Antibody Fv variants against a Mesorhizobium HTH luxR-type domain

The target was an HTH luxR-type domain-containing protein from an unclassified Mesorhizobium, possibly just one domain of it.

Target sequence: MPSPTILTRLFDLSPAEARLAAALASGDSLGVAATNANITYRTASTYLGRIFDKTGTHHQAQLVALLKGAYVPVAPSKGE

Starting Fv, with heavy (HC) and light (LC) chains each numbered sequentially: VH: DVQLQESGPSLVKPSQTLSLTCSVTGDSIEDDAWSWIRKFPGNRLEYMGYVHNPEDKDYNPSLKSRISITRDTSKNQYYLDLNSVTTEDTATYYCANPSIDYWGQGTLVTVSA VL: DIVLTQSPATLSVTPGNSVSLSCRASQSVGRQLHWYQQKSHESPRLLIKYAYILESGIPSRFRGRGRGTRFRLSINSVETEDFGMYFCQQSTEDSVTFGGGTKLEIK

Folding the sequences together gives this model.
Amino acid sequence: MPSPTILTRLFDLSPAEARLAAALASGDSLGVAATNANITYRTASTYLGRIFDKTGTHHQAQLVALLKGAYVPVAPSKGE
Amino acid sequence: DVQLQESGPSLVKPSQTLSLTCSVTGDSIEDDAWSWIRKFPGNRLEYMGYVHNPEDKDYNPSLKSRISITRDTSKNQYYLDLNSVTTEDTATYYCANPSIDYWGQGTLVTVSA
Amino acid sequence: DIVLTQSPATLSVTPGNSVSLSCRASQSVGRQLHWYQQKSHESPRLLIKYAYILESGIPSRFRGRGRGTRFRLSINSVETEDFGMYFCQQSTEDSVTFGGGTKLEIK
Repeated sequence: MPSPTILTRLFDLSPAEARLAAALASGDSLGVAATNANITYRTASTYLGRIFDKTGTHHQAQLVALLKGAYVPVAPSKGE
Repeated sequence: DVQLQESGPSLVKPSQTLSLTCSVTGDSIEDDAWSWIRKFPGNRLEYMGYVHNPEDKDYNPSLKSRISITRDTSKNQYYLDLNSVTTEDTATYYCANPSIDYWGQGTLVTVSA
Repeated sequence: DIVLTQSPATLSVTPGNSVSLSCRASQSVGRQLHWYQQKSHESPRLLIKYAYILESGIPSRFRGRGRGTRFRLSINSVETEDFGMYFCQQSTEDSVTFGGGTKLEIK
């Protein structure tokens, strides 16, 4: 799982957006991710929209797949 | 499958409290946000509010003096209380988690003397 | 509160033709705008989330676009099951509001 610092650099996520993205990447629902990121559900929903926009993804499963691929240590690979 | 079902009175008198229950089956309500939304005659929708947990609730400002949304995770239910109703509160009430497209079938509540 | 203005209020269309529905926000909502369909005697159904993301199970003839204050929902080649009410909804840090709706009806 990539660190929030790596996510910030790769996708231009804010620190708060990167923390939420990392929580979602663990497979948590948006509500659980909000709790883990210490933000309200409404704030999490706002951030999720920004994360989708910045990463080019359309739903949580796609986001998780992208982030797990970006964590690969030897090279950034999207998988094929 | 997740299913939501509203229950409560279909008729409430003015000045009384409208109380509705949403029963959720197929998944726990503990970790998500759950909303009440109503549709007035004439097809206008109004978002009433949500409860995520006791410290993360939010209400439509136009209702915040009269509304309370609570939950009981042991029963897997959440609740709407709307105080001091008037005929303007006549609507179909939905419980919902709209972000993942879970909706109850709606229950019509008429406020009439 | 952020006011969402939907236009037109009613849109008559012959099946097979394409339509575009408008939603304008009184202040920027970024991409925090969602589209719902509601047919008679049914609960609302999510079509598009975050302005452009098609919900699972929604036909590809539906397309959302926009950001900020101006949003559109397009339906290419309207089918008979598409008639009904369409609502936009915003969900920002400040509030959650719905537009007044557009009724899509057979011409």

All structures and binding outcomes described here were predicted by a computational model, and none was measured.

Given LC Q32N, in CDR-L1, the model expected essentially unaltered binding. The glutamine had rested against T46 in a target helix, and the asparagine did the same. It offers the same amide on a side chain one carbon shorter, so the extra reach seemed unnecessary here. The starting design was retained.

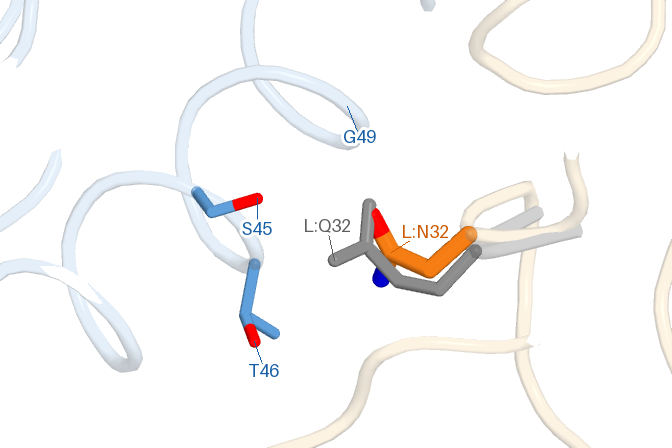
LC Q32N near target S45, T46 and G49, with the old side chain in gray, the new one in orange and target residues in blue. The close-ups each come from a single predicted structure, whose polar contacts are dashed; the discussion ignores those that don't recur across predictions.

The next mutant combined HC Y50F and HC H52D in CDR-H2 with LC Y50T in CDR-L2, and the predicted verdict was strongly detrimental. HC Y50 had lain against target Y41 and R42, while HC H52 had touched target G31 and Y41 and hydrogen-bonded to the G31 backbone. LC Y50 had covered target G49 and F52 and hydrogen-bonded to S45. The model could not place the mutant reliably, so there were no new contacts to compare. Losing rings from both chains at once was plausibly costly, but no single swap could be blamed, and all were dropped.

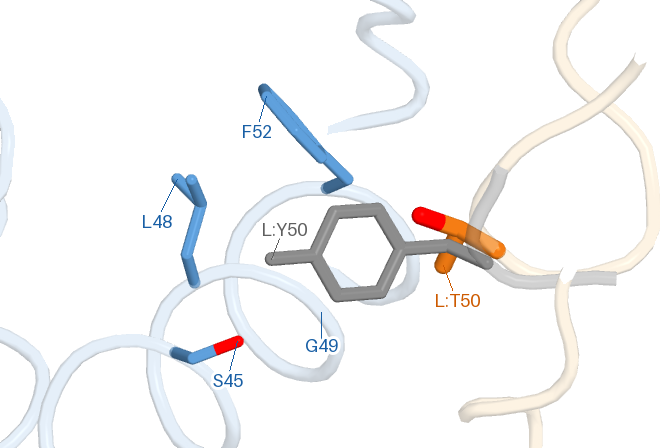
LC Y50T, laid onto the earlier design's pose, with target S45, L48, G49 and F52.

HC Y50L left the Fv an about equally good binder in the prediction. The leucine gave up the tyrosine's contact with target Y41 but still leaned on R42, and LC T92 and S95 in CDR-L3 picked up backbone hydrogen bonds to that arginine. A fairly long aliphatic side chain could apparently stand in for the ring, perhaps helped by those new bonds. The starting design stayed in place.

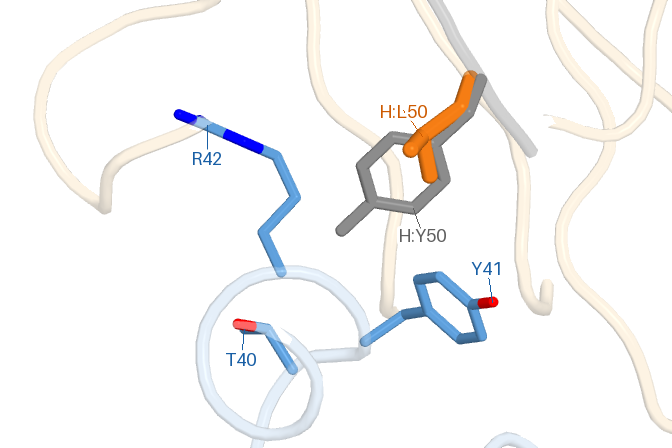
HC Y50L beside target T40, Y41 and R42.

With the starting design as the baseline, HC S99E and HC I100L in CDR-H3, together with LC V96T in CDR-L3, raised predicted affinity. The LC valine had only grazed target R42, whereas the threonine, similar in shape but carrying a hydroxyl, hydrogen-bonded to it. LC T92 and S95 added backbone hydrogen bonds to R42, and LC E93 made one to target T46. Against that, HC E99 lost the serine's hydrogen bond to target Y41, LC R31 no longer packed against target D53, and LC Y50 came off target G49. Neither residue at HC 100 engaged the target consistently. A more polar pocket for R42 was an attractive explanation, though the swaps were never separated. All three were carried forward in the best design so far.

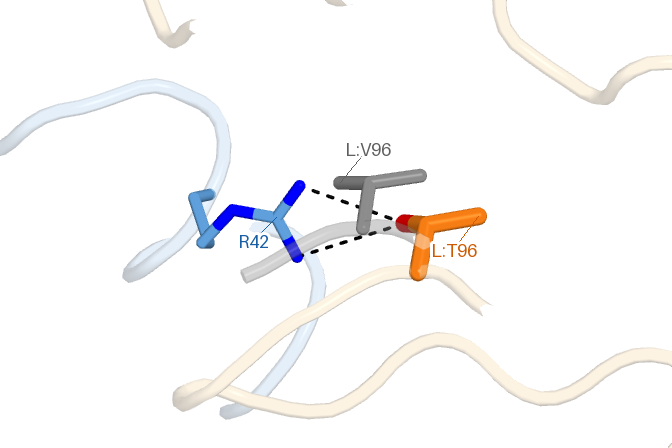
LC V96T next to target R42.

The mutant carrying HC A33M in CDR-H1, HC P98D in CDR-H3 and LC T92D in CDR-L3 behaved in the model as a severely compromised binder. Locally it looked reasonable. The methionine touched target Y41 as the alanine had, HC D98 hydrogen-bonded to that tyrosine where the proline had only brushed it, and LC D92 traded a backbone hydrogen bond to target R42 for a salt bridge with target R50. However, HC Y50 lost both its contact with Y41 and a hydrogen bond to the R42 backbone, and HC D32 lost one to the backbone of target G31. The new polar contacts may have come at the expense of the fit around Y41 and R42. None of these swaps was kept.

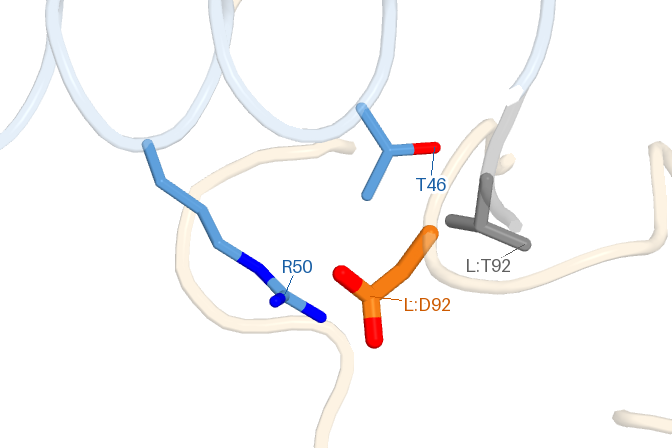
LC T92D with target T46 and R50.

When LC L54R was made in CDR-L2, predicted binding stayed put. Neither leucine nor arginine held a lasting contact with the target, so the added charge had no partner there. LC Y50 regained its contact with target G49, to no evident benefit, and the swap was not adopted.

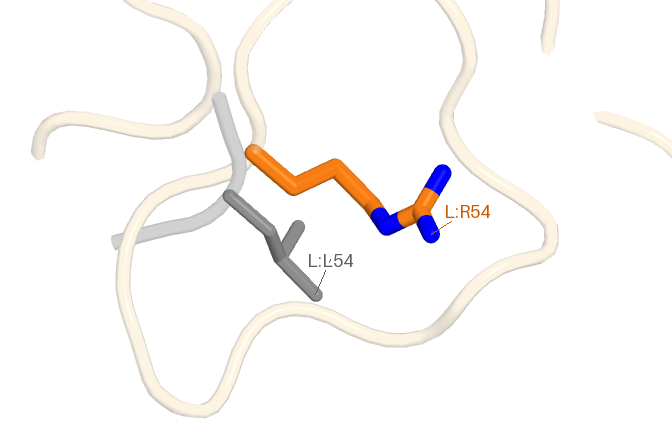
LC L54R, with no target residue close enough to be drawn.

Given LC I53D, one position earlier in that loop, the model expected much the same binding as for the best design so far. The isoleucine had sat against H58 in a target loop, and the aspartate kept that contact while adding a hydrogen bond to the histidine. Meanwhile LC R31 lost its salt bridge to target D53. The gain and loss may have cancelled, or this site may simply have mattered little. The isoleucine stayed.

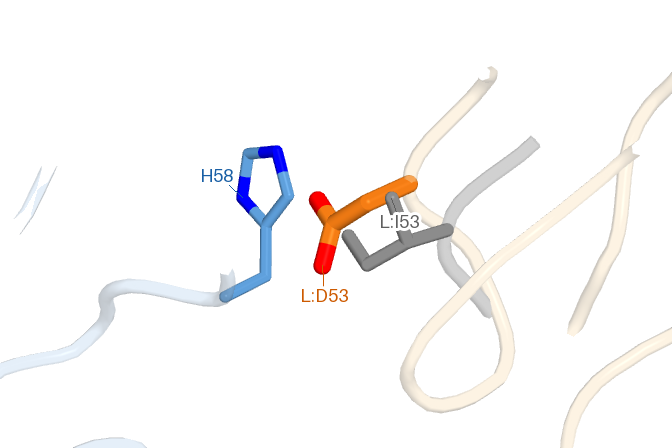
LC I53D beside target H58.

For HC D32E in CDR-H1, combined with HC Y50V and HC H52R in CDR-H2, the computed verdict was heavily detrimental. HC D32 and H52 had both hydrogen-bonded to the backbone of target G31, with H52 also touching target Y41, and HC Y50 had engaged both Y41 and R42. No trustworthy bound arrangement emerged for the mutant. Longer charged side chains may have fitted poorly against the exposed backbone of a glycine, and valine removed much of the bulk next to R42, but these effects could not be disentangled. The mutant was set aside.

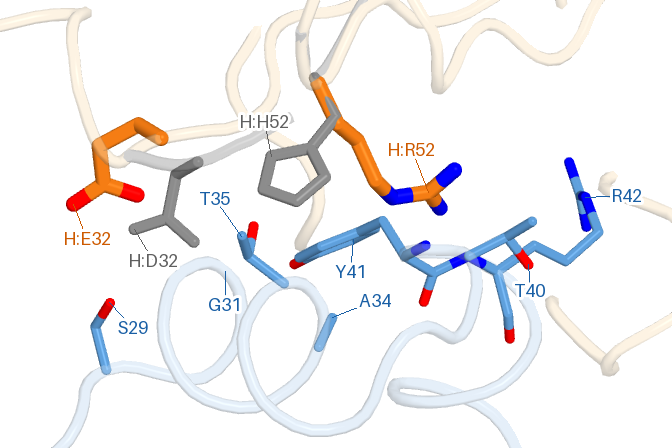
HC H52R and HC D32E, laid onto the earlier design's pose, with target residues including G31, T35, Y41 and R42.

HC D31N in CDR-H1, HC D58L in CDR-H2 and LC Y52G in CDR-L2 together left the Fv a far weaker predicted binder. The asparagine kept the aspartate's contact with target V32 and added a backbone-to-backbone hydrogen bond, and HC H52 gained a hydrogen bond to target T35. LC 52 had no persistent target contact before or after. The conspicuous loss was at HC 58, where leucine still touched target R42 but could not form the aspartate's salt bridge. Leaving that arginine without its countercharge was the likeliest cause, although a glycine could also have loosened CDR-L2. Nothing was carried forward.

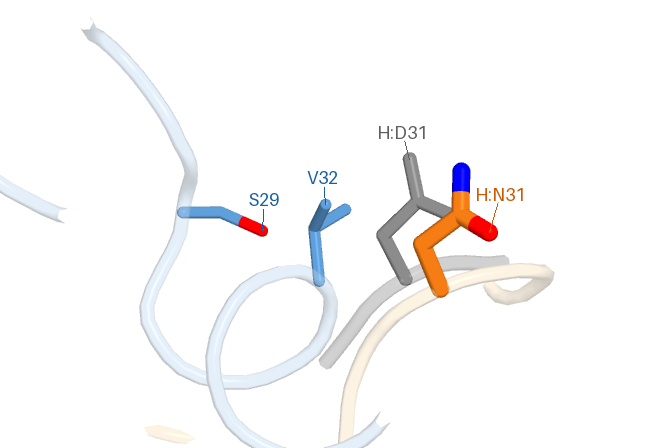
HC D31N near target S29 and V32.

Measured against the best design so far within the model, HC D32G raised predicted affinity. The aspartate's hydrogen bond to the backbone of target G31 disappeared, and the glycine made only glancing contact with G31 and Y41. HC H52 also lost its hydrogen bond to G31, while HC D31 exchanged its contact with target V32 for a hydrogen bond to target S29. These contacts did not explain the gain. Glycine may have let CDR-H1 settle more comfortably, or spared the cost of burying a carboxylate. This mutant became the best design so far.

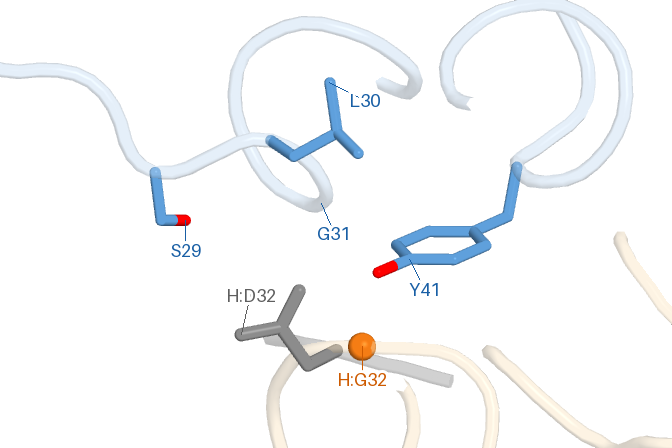
HC D32G with target S29, L30, G31 and Y41.

The LC I53M mutant behaved, by prediction, as a binder equivalent to the best design so far. Methionine lay against target H58 just as isoleucine had. With branched, acidic and flexible side chains all giving similar results, this position appeared permissive, and it was left as isoleucine.

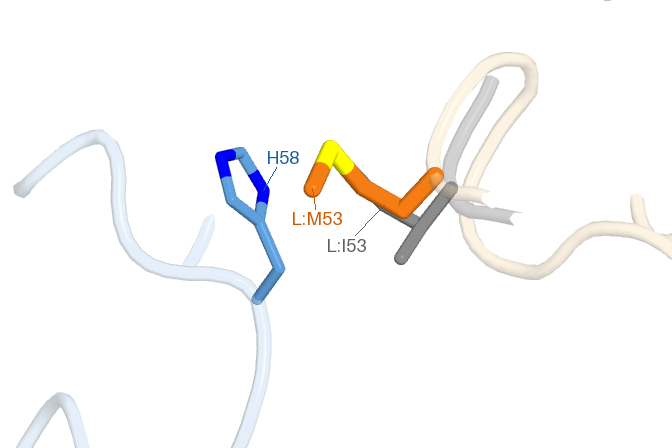
LC I53M against target H58.

When HC A33R was made, computed binding went down sharply. The alanine's methyl group had sat directly against target Y41, and with arginine the model found no convincing way to seat the Fv. There was probably too little room for a long side chain, and a positive charge near target R42 may have added to the trouble. The earlier methionine had also been part of a much poorer mutant, which fitted a preference for a small residue. Alanine was kept.

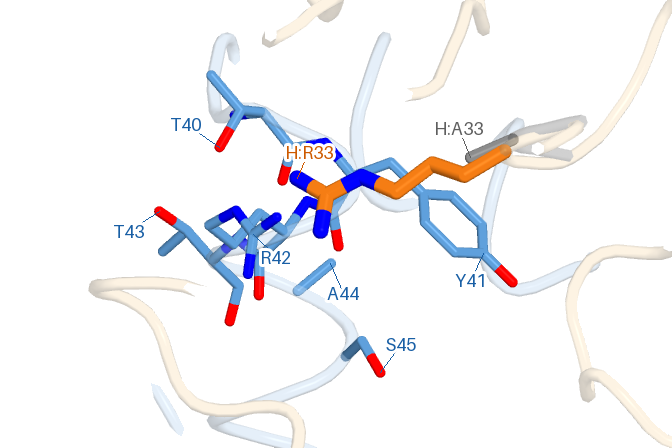
HC A33R, laid onto the earlier design's pose, with target residues T40 through S45.

Given HC Y50V on its own, the model expected greatly diminished binding. The tyrosine had packed against target Y41 and R42 and hydrogen-bonded to the R42 backbone, whereas valine held no regular contact with the target. HC D31 also shifted from target S29 back to V32. Leucine had been tolerated here, admittedly in the starting design, and had still touched R42, so the shorter, beta-branched valine probably lacked the reach. This swap could have accounted for much of the loss in the earlier triple mutant that contained it. The tyrosine remained.

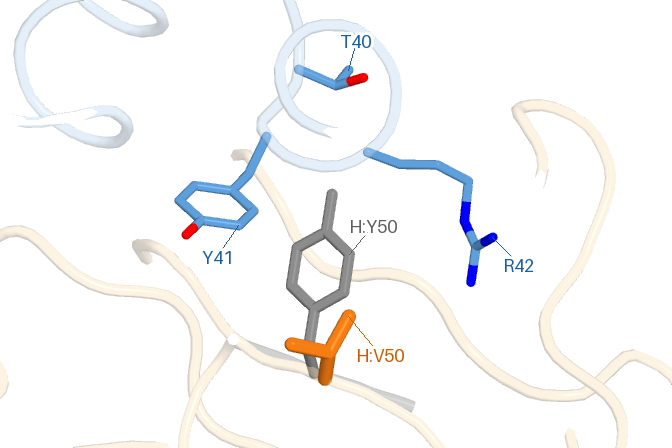
HC Y50V near target T40, Y41 and R42.

For HC P98Y, in CDR-H3, the predicted verdict was beneficial. Proline had contacted only target Y41, while the tyrosine spread across Y41, R42 and S45. HC E99 gained a hydrogen bond to Y41, HC H52 gained one to target T35, and HC D31 moved from target S29 to V32, although LC Y52 lost a contact with target H58. A broad ring suits both an aromatic neighbor and the long side chain of an arginine, and it likely filled space that proline had left open. The swap was carried into the best design so far.

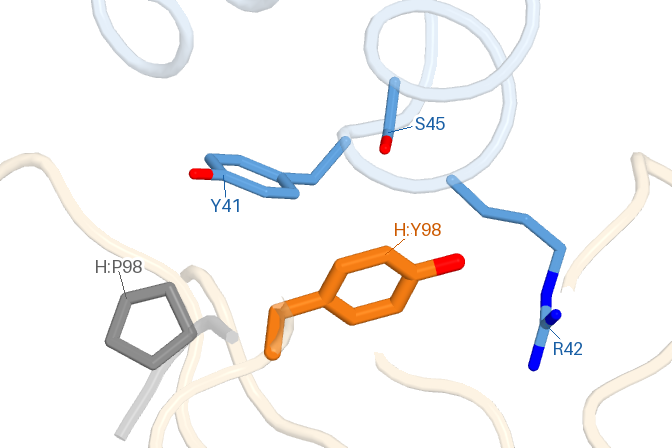
HC P98Y with target Y41, R42 and S45.

HC Y98D left that design a weaker binder in the model. The tyrosine's coverage of target Y41, R42 and S45 shrank to a faint touch on Y41. HC E99 stopped packing against Y41, while HC D56 in CDR-H2 began to. Although target R42 was nearby, the aspartate formed no salt bridge with it, which suggested that this position benefited more from surface area than from negative charge. The tyrosine was retained.

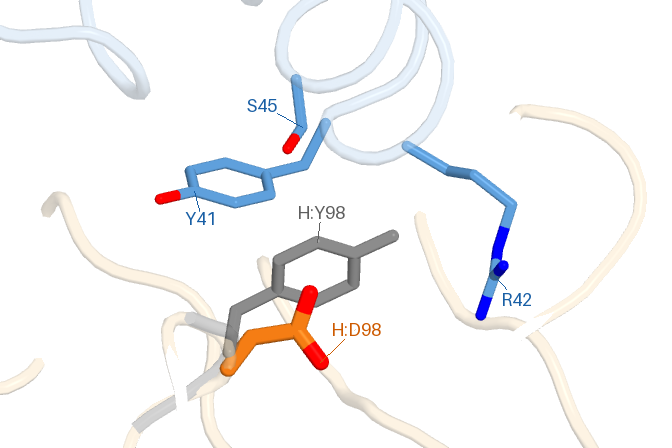
HC Y98D alongside target Y41, R42 and S45.

The best design overall therefore carried HC D32G, P98Y, S99E and I100L with LC V96T. It was predicted to bind far better than the starting Fv, through a confidently modelled interface.

Final sequences: VH: DVQLQESGPSLVKPSQTLSLTCSVTGDSIEDGAWSWIRKFPGNRLEYMGYVHNPEDKDYNPSLKSRISITRDTSKNQYYLDLNSVTTEDTATYYCANYELDYWGQGTLVTVSA VL: DIVLTQSPATLSVTPGNSVSLSCRASQSVGRQLHWYQQKSHESPRLLIKYAYILESGIPSRFRGRGRGTRFRLSINSVETEDFGMYFCQQSTEDSTTFGGGTKLEIK

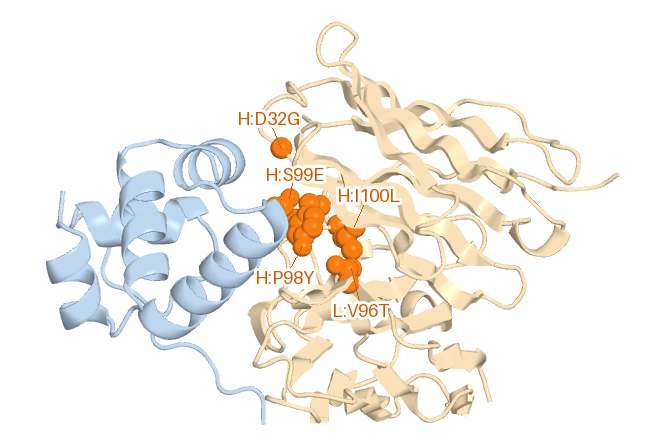
The whole final complex, with the target in pale blue, the binder in pale orange and side chains that differ from the start as orange spheres.

The predictions favored a binder built around target Y41 and R42. That meant a small residue at HC 33, a large ring at HC 98, and tyrosine at HC 50, or possibly leucine. R42 also had polar partners in the aspartate at HC 58, the threonine at LC 96 and the CDR-L3 backbone, though these were never tested singly. Beside target G31, glycine at HC 32 was preferred to aspartate, with HC H52 resting on G31 and Y41.

Farther along the target, the final model had LC Y50 over G49 and F52, LC E93 paired with R50, and LC R31 and R67 paired with D53. The swaps tried at LC 32, 53 and 54 made little difference. The predictions argued against arginine at HC 33, valine at HC 50 and aspartate at HC 98, and, less certainly, against removing the charge at HC 58. Overall they favored a close fit around Y41 and R42 over extra polar contacts at the edges.